Biochemist: The site is a stretch of β-strands and loops where greasy side chains lie among charged and polar ones, so a binder must cover the former without stranding the latter. The target is the transposase-like Mu C-terminal domain-containing protein from Paenibacillus, possibly just one domain of it.

Target sequence: MKYIELAKVTEKGILLKSNYYSCPEAISRKWFEIARKRGEWKIVTVYDPNDLTCIHIYDDQDWLICNMIYFNEISSVKLRRYFNSIQKLKEQRNVVRKLNEHA

Starting design, a 93-residue helical minibinder: NSEKEREKKRAKLSQKIAKKLWKNSKIYKLVKKSKNDPKLYKKYKKQFKKVMKKLMKLFIKLREFGNISLDELKEFFQNRFPFYGDDEDFDFN

Modelled complex:
């Protein structure tokens, strides 16, 4: 089930309800720096009200996937699996780097 | 029951809006690609404006379900939709 809502791009992240979100594209476009210097703005999101660990945002002809940030505890299996997948990718990168150093 | 019906109506409307946002982004890519062909540019610009008008109406209906003010919708369309404000038909009053 998906809802549409306006979130707010702030210096701390994309704010939807009580949660902050980010994605690589928002960081690369310096959205949070822009929000700090020039003021916040509204952006359309699509999200599942039963799973707030990620949201989709509509930005200039693209849909971007944004993940929750500033969350001090992992409270859902989905979020924990996502971080584990990222950690596996980092570990794979580290293995390749070590092989290149000693090869 | 009535809360479940409200949730279904909100979700159905949200899905319709998401589909039209996606459609409009594809049409806009055609608008940009056709800048050097006046007939195609005019055709795709007209299609984009038609879908944008439908989106404006759907977002107004969405206000029944969330805290979206008319000023917030105007700001969103001003910042994300080219040609908003070109004609009086494409302004939120």

Structural biologist: Every structure and binding effect here is a computational prediction, not a laboratory measurement. Substitutions are always in the binder, and each mutant is built on and compared with the incumbent, the best design so far.

Biochemist: Evaluate Y28S+I68L: better, worse or equivalent?

Structural biologist: A worse binder, by prediction. S28 on helix 1 still touches target Q61, and loop residue L68 still meets target L6, while binder E7 loses target M1. Serine offers less surface and leucine a different shape, but either could be responsible.

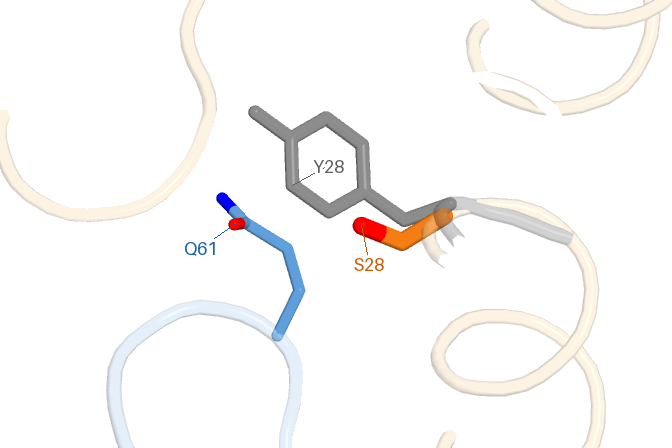
Y28S near target Q61, with the old side chain gray, the new one orange and target residues blue. These views use one predicted model apiece and draw its polar contacts as dashes; the text follows the consensus of the predictions, so the two can differ.

Biochemist: Tell me whether R80K improves affinity.

Structural biologist: No, predicted affinity is about steady. Lysine keeps this helix 3 position's salt bridge to target D59, and its backbone gains a hydrogen bond to target Q61. Either cation seems to serve, and the starting design stays.

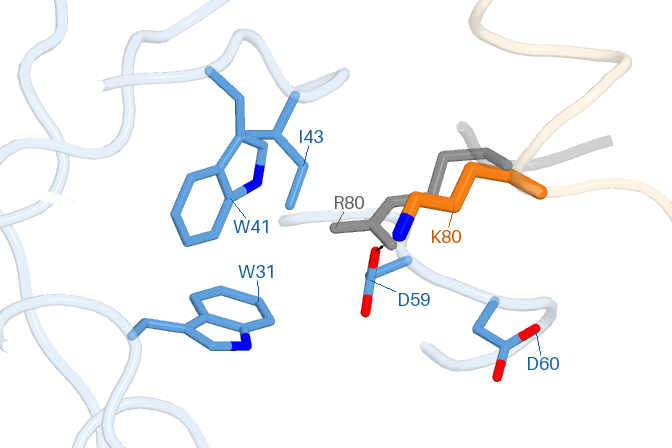
R80K with target W41, D59 and D60.

Biochemist: Which direction does affinity move with I17K+Y28I?

Structural biologist: Sharply downward in the prediction, with no reliable binding arrangement. In the incumbent, I17 lies against target I4 and Y28 against target Q61. Putting a charge beside I4 is a plausible cost, though the substitutions aren't separated.

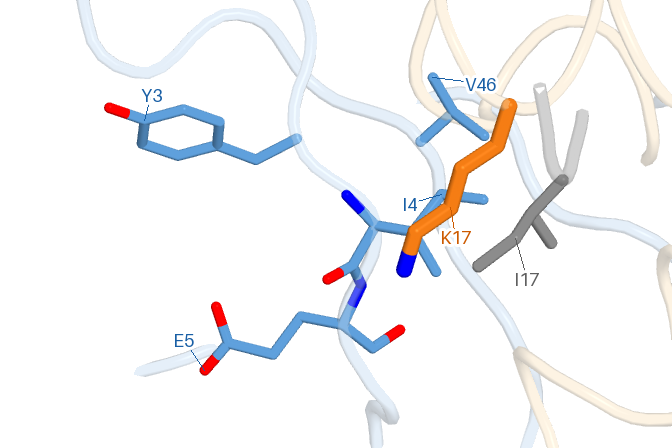
I17K, overlaid on the earlier design's pose, with target Y3, I4, E5 and V46.

Biochemist: How does I17M+F59E rate?

Structural biologist: As a far worse binder in the model, which cannot place it with confidence. Methionine keeps position 17 greasy but changes its shape against target I4. Glutamate replaces the helix 2 ring that covers target V44, and a carboxylate would presumably suit that nonpolar spot poorly.

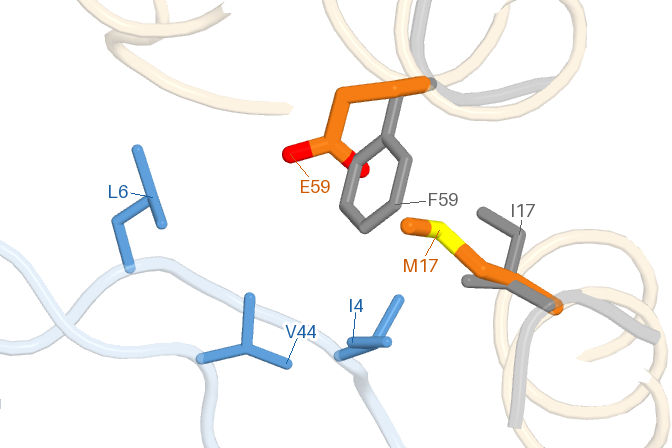
I17M+F59E with target I4, L6 and V44.

Biochemist: Does R10F improve affinity?

Structural biologist: No, computed affinity holds about level. Phenylalanine on helix 1 keeps arginine's packing against target Y3 but gives up the salt bridge to target E5. That bridge looks dispensable, or its loss is offset by the binder's new contacts with target Q61.

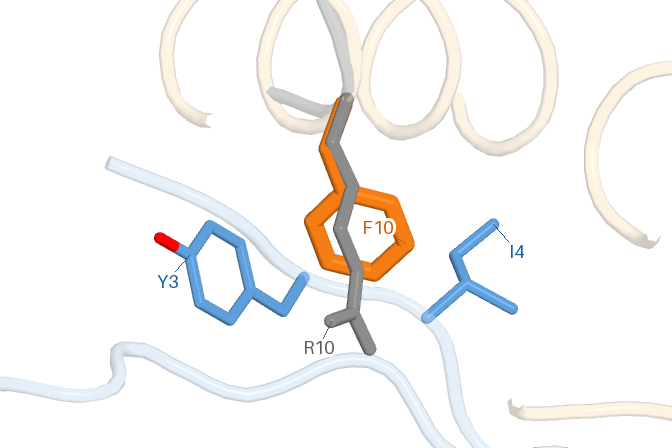
R10F with target Y3 and I4.

Biochemist: Which way does W22N move it?

Structural biologist: Upward, by a large predicted margin. The bulky W22 on helix 1 rests against target W63, whereas asparagine hydrogen-bonds to it. Binder S25, R80 and P82 also gain contacts with target Q61, so the smaller residue may let the binder settle against that loop. The R80 and P82 contacts also appear in neutral mutants, so they alone can't explain the gain. This becomes the incumbent.

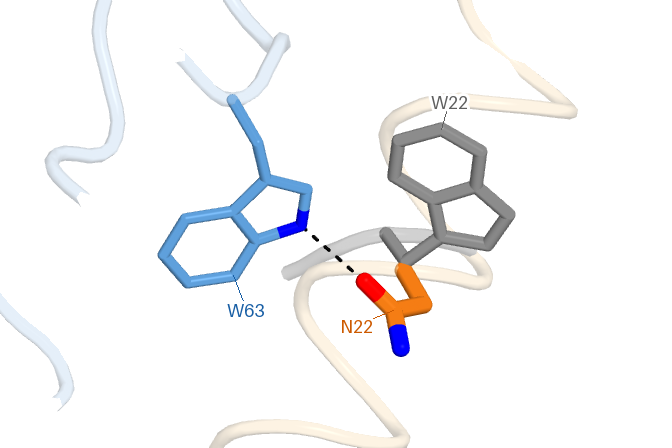
W22N with target W63.

Biochemist: Evaluate S14V+N22M.

Structural biologist: Predicted to be much worse, with no dependable pose. In the incumbent, S14 on helix 1 nestles against target Y3 and I4 and hydrogen-bonds to the I4 backbone, while N22 bonds to target W63. Neither replacement side chain is a good hydrogen-bond partner, which may explain the drop.

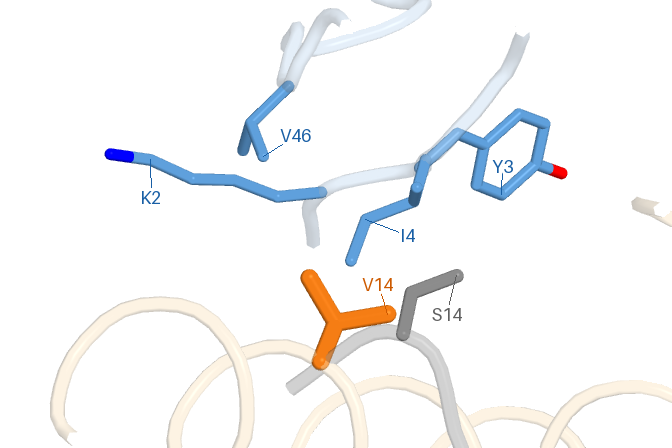
S14V with target K2, Y3, I4 and V46.

Biochemist: Is affinity any higher with A11K?

Structural biologist: No, modelled affinity drops. A11 on helix 1 touches target M1 and Y3; lysine keeps only M1, although binder E7 gains a hydrogen bond to Y3. I infer that a long, charged side chain fits less snugly here.

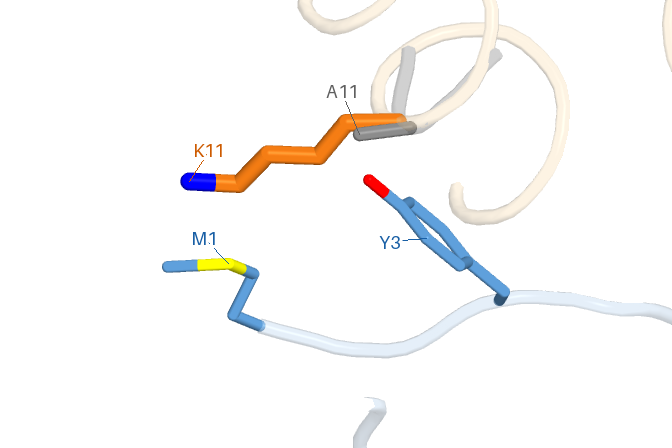
A11K with target M1 and Y3.

Biochemist: Where does F48Y+R80Q take affinity?

Structural biologist: Upward, as predicted. On helix 2, Y48 keeps phenylalanine's packing on target Q61 and adds a hydrogen bond to it. Q80 gives up the salt bridge to target D59 and contact with target W41, but hydrogen-bonds to D59 and the target D60 backbone. Binder S25 also gains a bond to target Y58. Neutral polar groups seem to suit this region, though neither substitution can take sole credit. Both are carried forward.

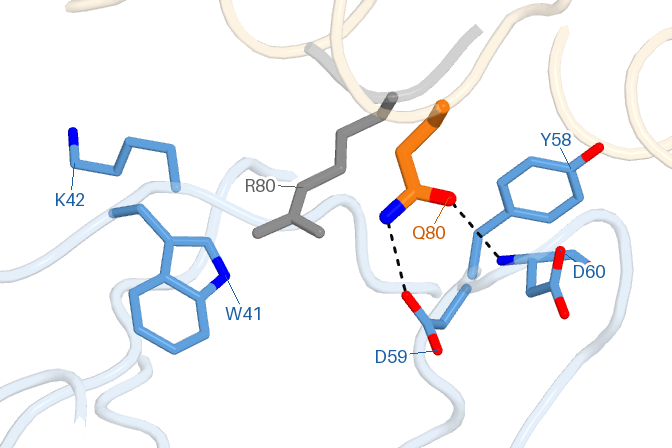
R80Q with target W41, Y58, D59 and D60.

Biochemist: And A18L+E72D: better, worse or equivalent?

Structural biologist: A better binder, the model says. A18 on helix 1 only grazes target I4 and V46, while leucine packs against target V46 and W63, plausibly filling a hydrophobic gap. On helix 3, the shorter D72 keeps the salt bridge to target K42 and also touches target L6. The pair joins the incumbent, their separate shares unknown.

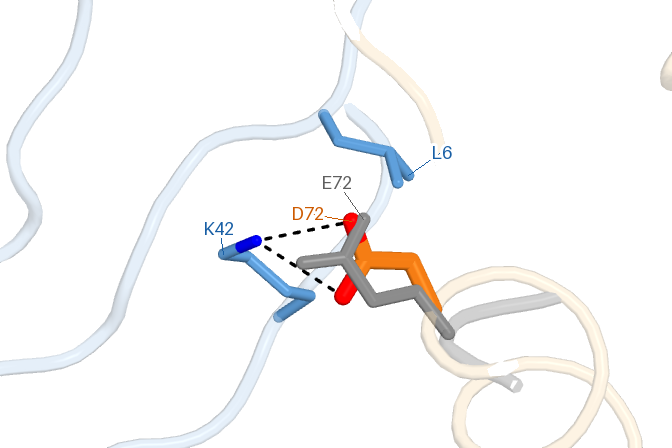
E72D with target L6 and K42.

Biochemist: Tell me whether E7Y+F76G raises affinity.

Structural biologist: No, expected affinity falls. Y7 packs on target Y3, which E7 only brushes, but glycine removes the helix 3 ring covering target V44 and Y58. Binder Q80 shifts toward V44 and loses its bond to target D59. Losing the ring is the likelier cause, and glycine may also loosen the helix.

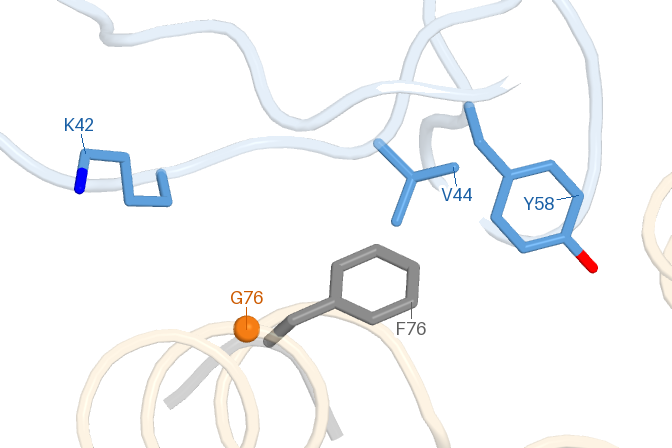
F76G with target K42, V44 and Y58.

Biochemist: Which direction with A11M+S14K?

Structural biologist: Steeply downward, by computation. M11 moves from target M1 to Y3. K14 keeps a hydrogen bond to the target I4 backbone and gains a salt bridge with target E5, but leaves Y3. Binder R10 also loses Y3, and L18 loses target V46. The longer side chains may displace helix 1, which the new bridge doesn't make up for.

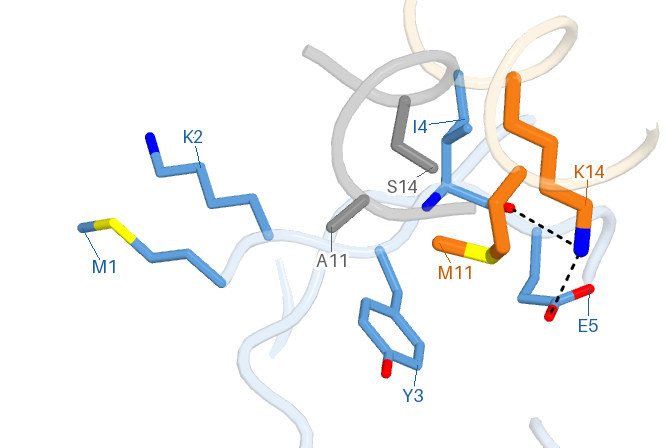
A11M+S14K with target M1, Y3, I4 and E5.

Biochemist: Evaluate E7R.

Structural biologist: Equivalent, in the prediction. Glutamate barely reaches target Y3, and arginine only skims target M1 and Y3. This early part of helix 1 is probably too peripheral for the charge reversal to matter.

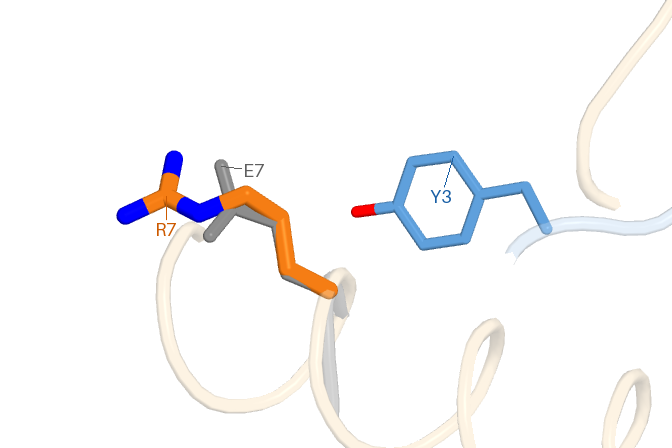
E7R with target Y3.

Biochemist: Does S25N+E75Y strengthen binding?

Structural biologist: No, predicted affinity is essentially unchanged. N25 on helix 1 preserves serine's hydrogen bonds to target Y58 and the Q61 backbone, adding packing on Y58. Y75 on helix 3 stays against target W41 but loses glutamate's bond to the target K42 backbone. The changes may cancel, or each may matter little. Neither is kept.

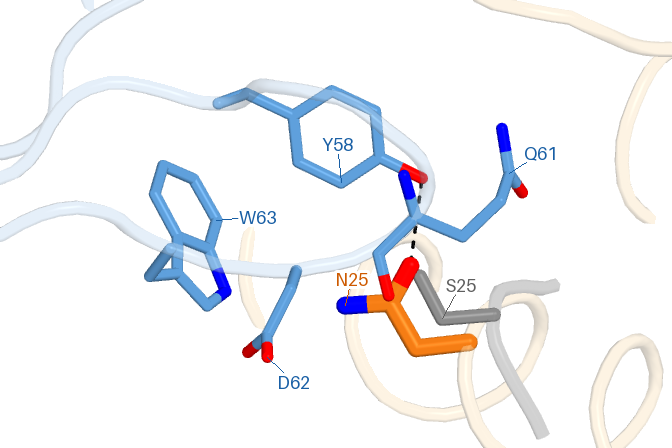
S25N with target Y58, Q61, D62 and W63.

Biochemist: Which way does affinity go with L21K+F59Y?

Structural biologist: Far downward in the model, and no trustworthy pose emerges. The incumbent's L21 on helix 1 lies against target Y58 and W63, and F59 against target I4 and V44. Burying a charge or a hydroxyl there could be costly; which matters more is unresolved.

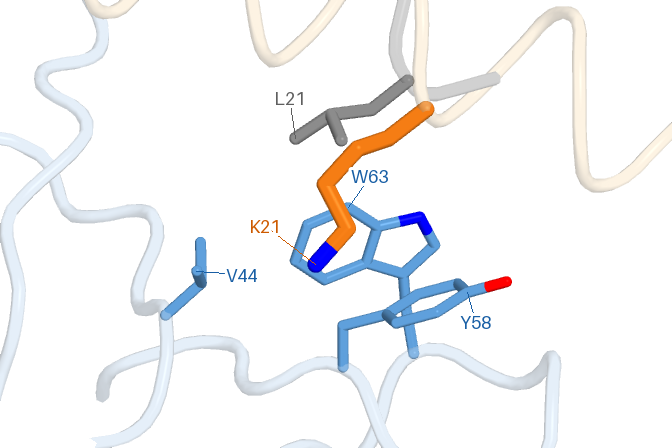
L21K with target V44, Y58 and W63.

Biochemist: What is the verdict on Y28W?

Structural biologist: An equivalent binder, as computed. Tryptophan leans on target Q61 just as tyrosine does, so the larger ring apparently adds nothing. The incumbent stays.

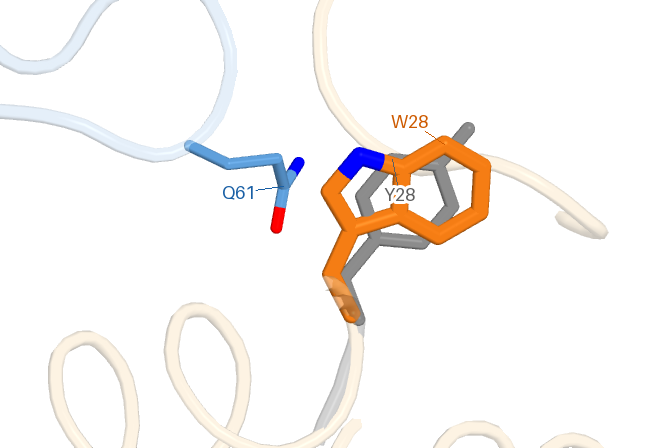
Y28W with target Q61.

Biochemist: Which design comes out best overall?

Structural biologist: The one carrying A18L+W22N+F48Y+E72D+R80Q, which is predicted to bind far better than the start, with a confidently modelled interface.

Its sequence: NSEKEREKKRAKLSQKILKKLNKNSKIYKLVKKSKNDPKLYKKYKKQYKKVMKKLMKLFIKLREFGNISLDDLKEFFQNQFPFYGDDEDFDFN

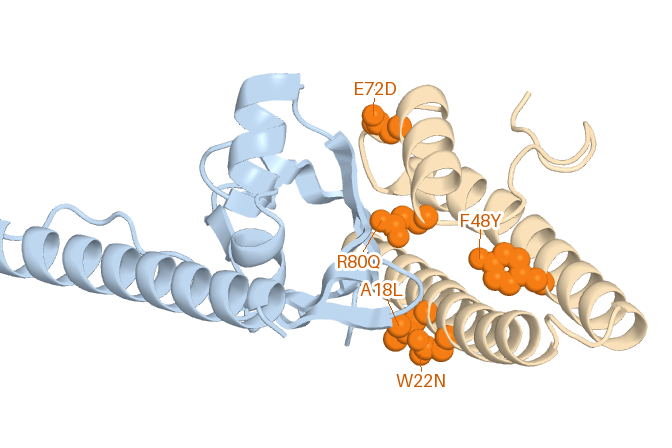
The whole final complex, with the target pale blue, the binder pale orange and side chains that differ from the start as orange spheres.

Biochemist: So what does this target want from a binder?

Structural biologist: The predictions favor a hydrophobic center: binder I17, F59 and L62 on target I4, F59 and F76 over target V44, L18 on target V46 and W63, and L21 against target Y58 and W63. Beside the target's first residues, they favor small side chains, binder A11 and S14, with the serine bonding to the target backbone.

Around target residues 58 to 63, they favor neutral hydrogen-bonding groups: binder N22, which has the clearest single-substitution evidence, along with serine or asparagine at 25, Y48 and Q80. Either tyrosine or tryptophan serves at binder 28, an acid at 72 pairs with target K42, and binder 7 and 10 look tolerant.

They disfavor tryptophan at binder 22 and lysine at 11. Judging from paired substitutions only, they also argue against charged or polar groups in the hydrophobic center, extra bulk at 14 and removing the ring at 76.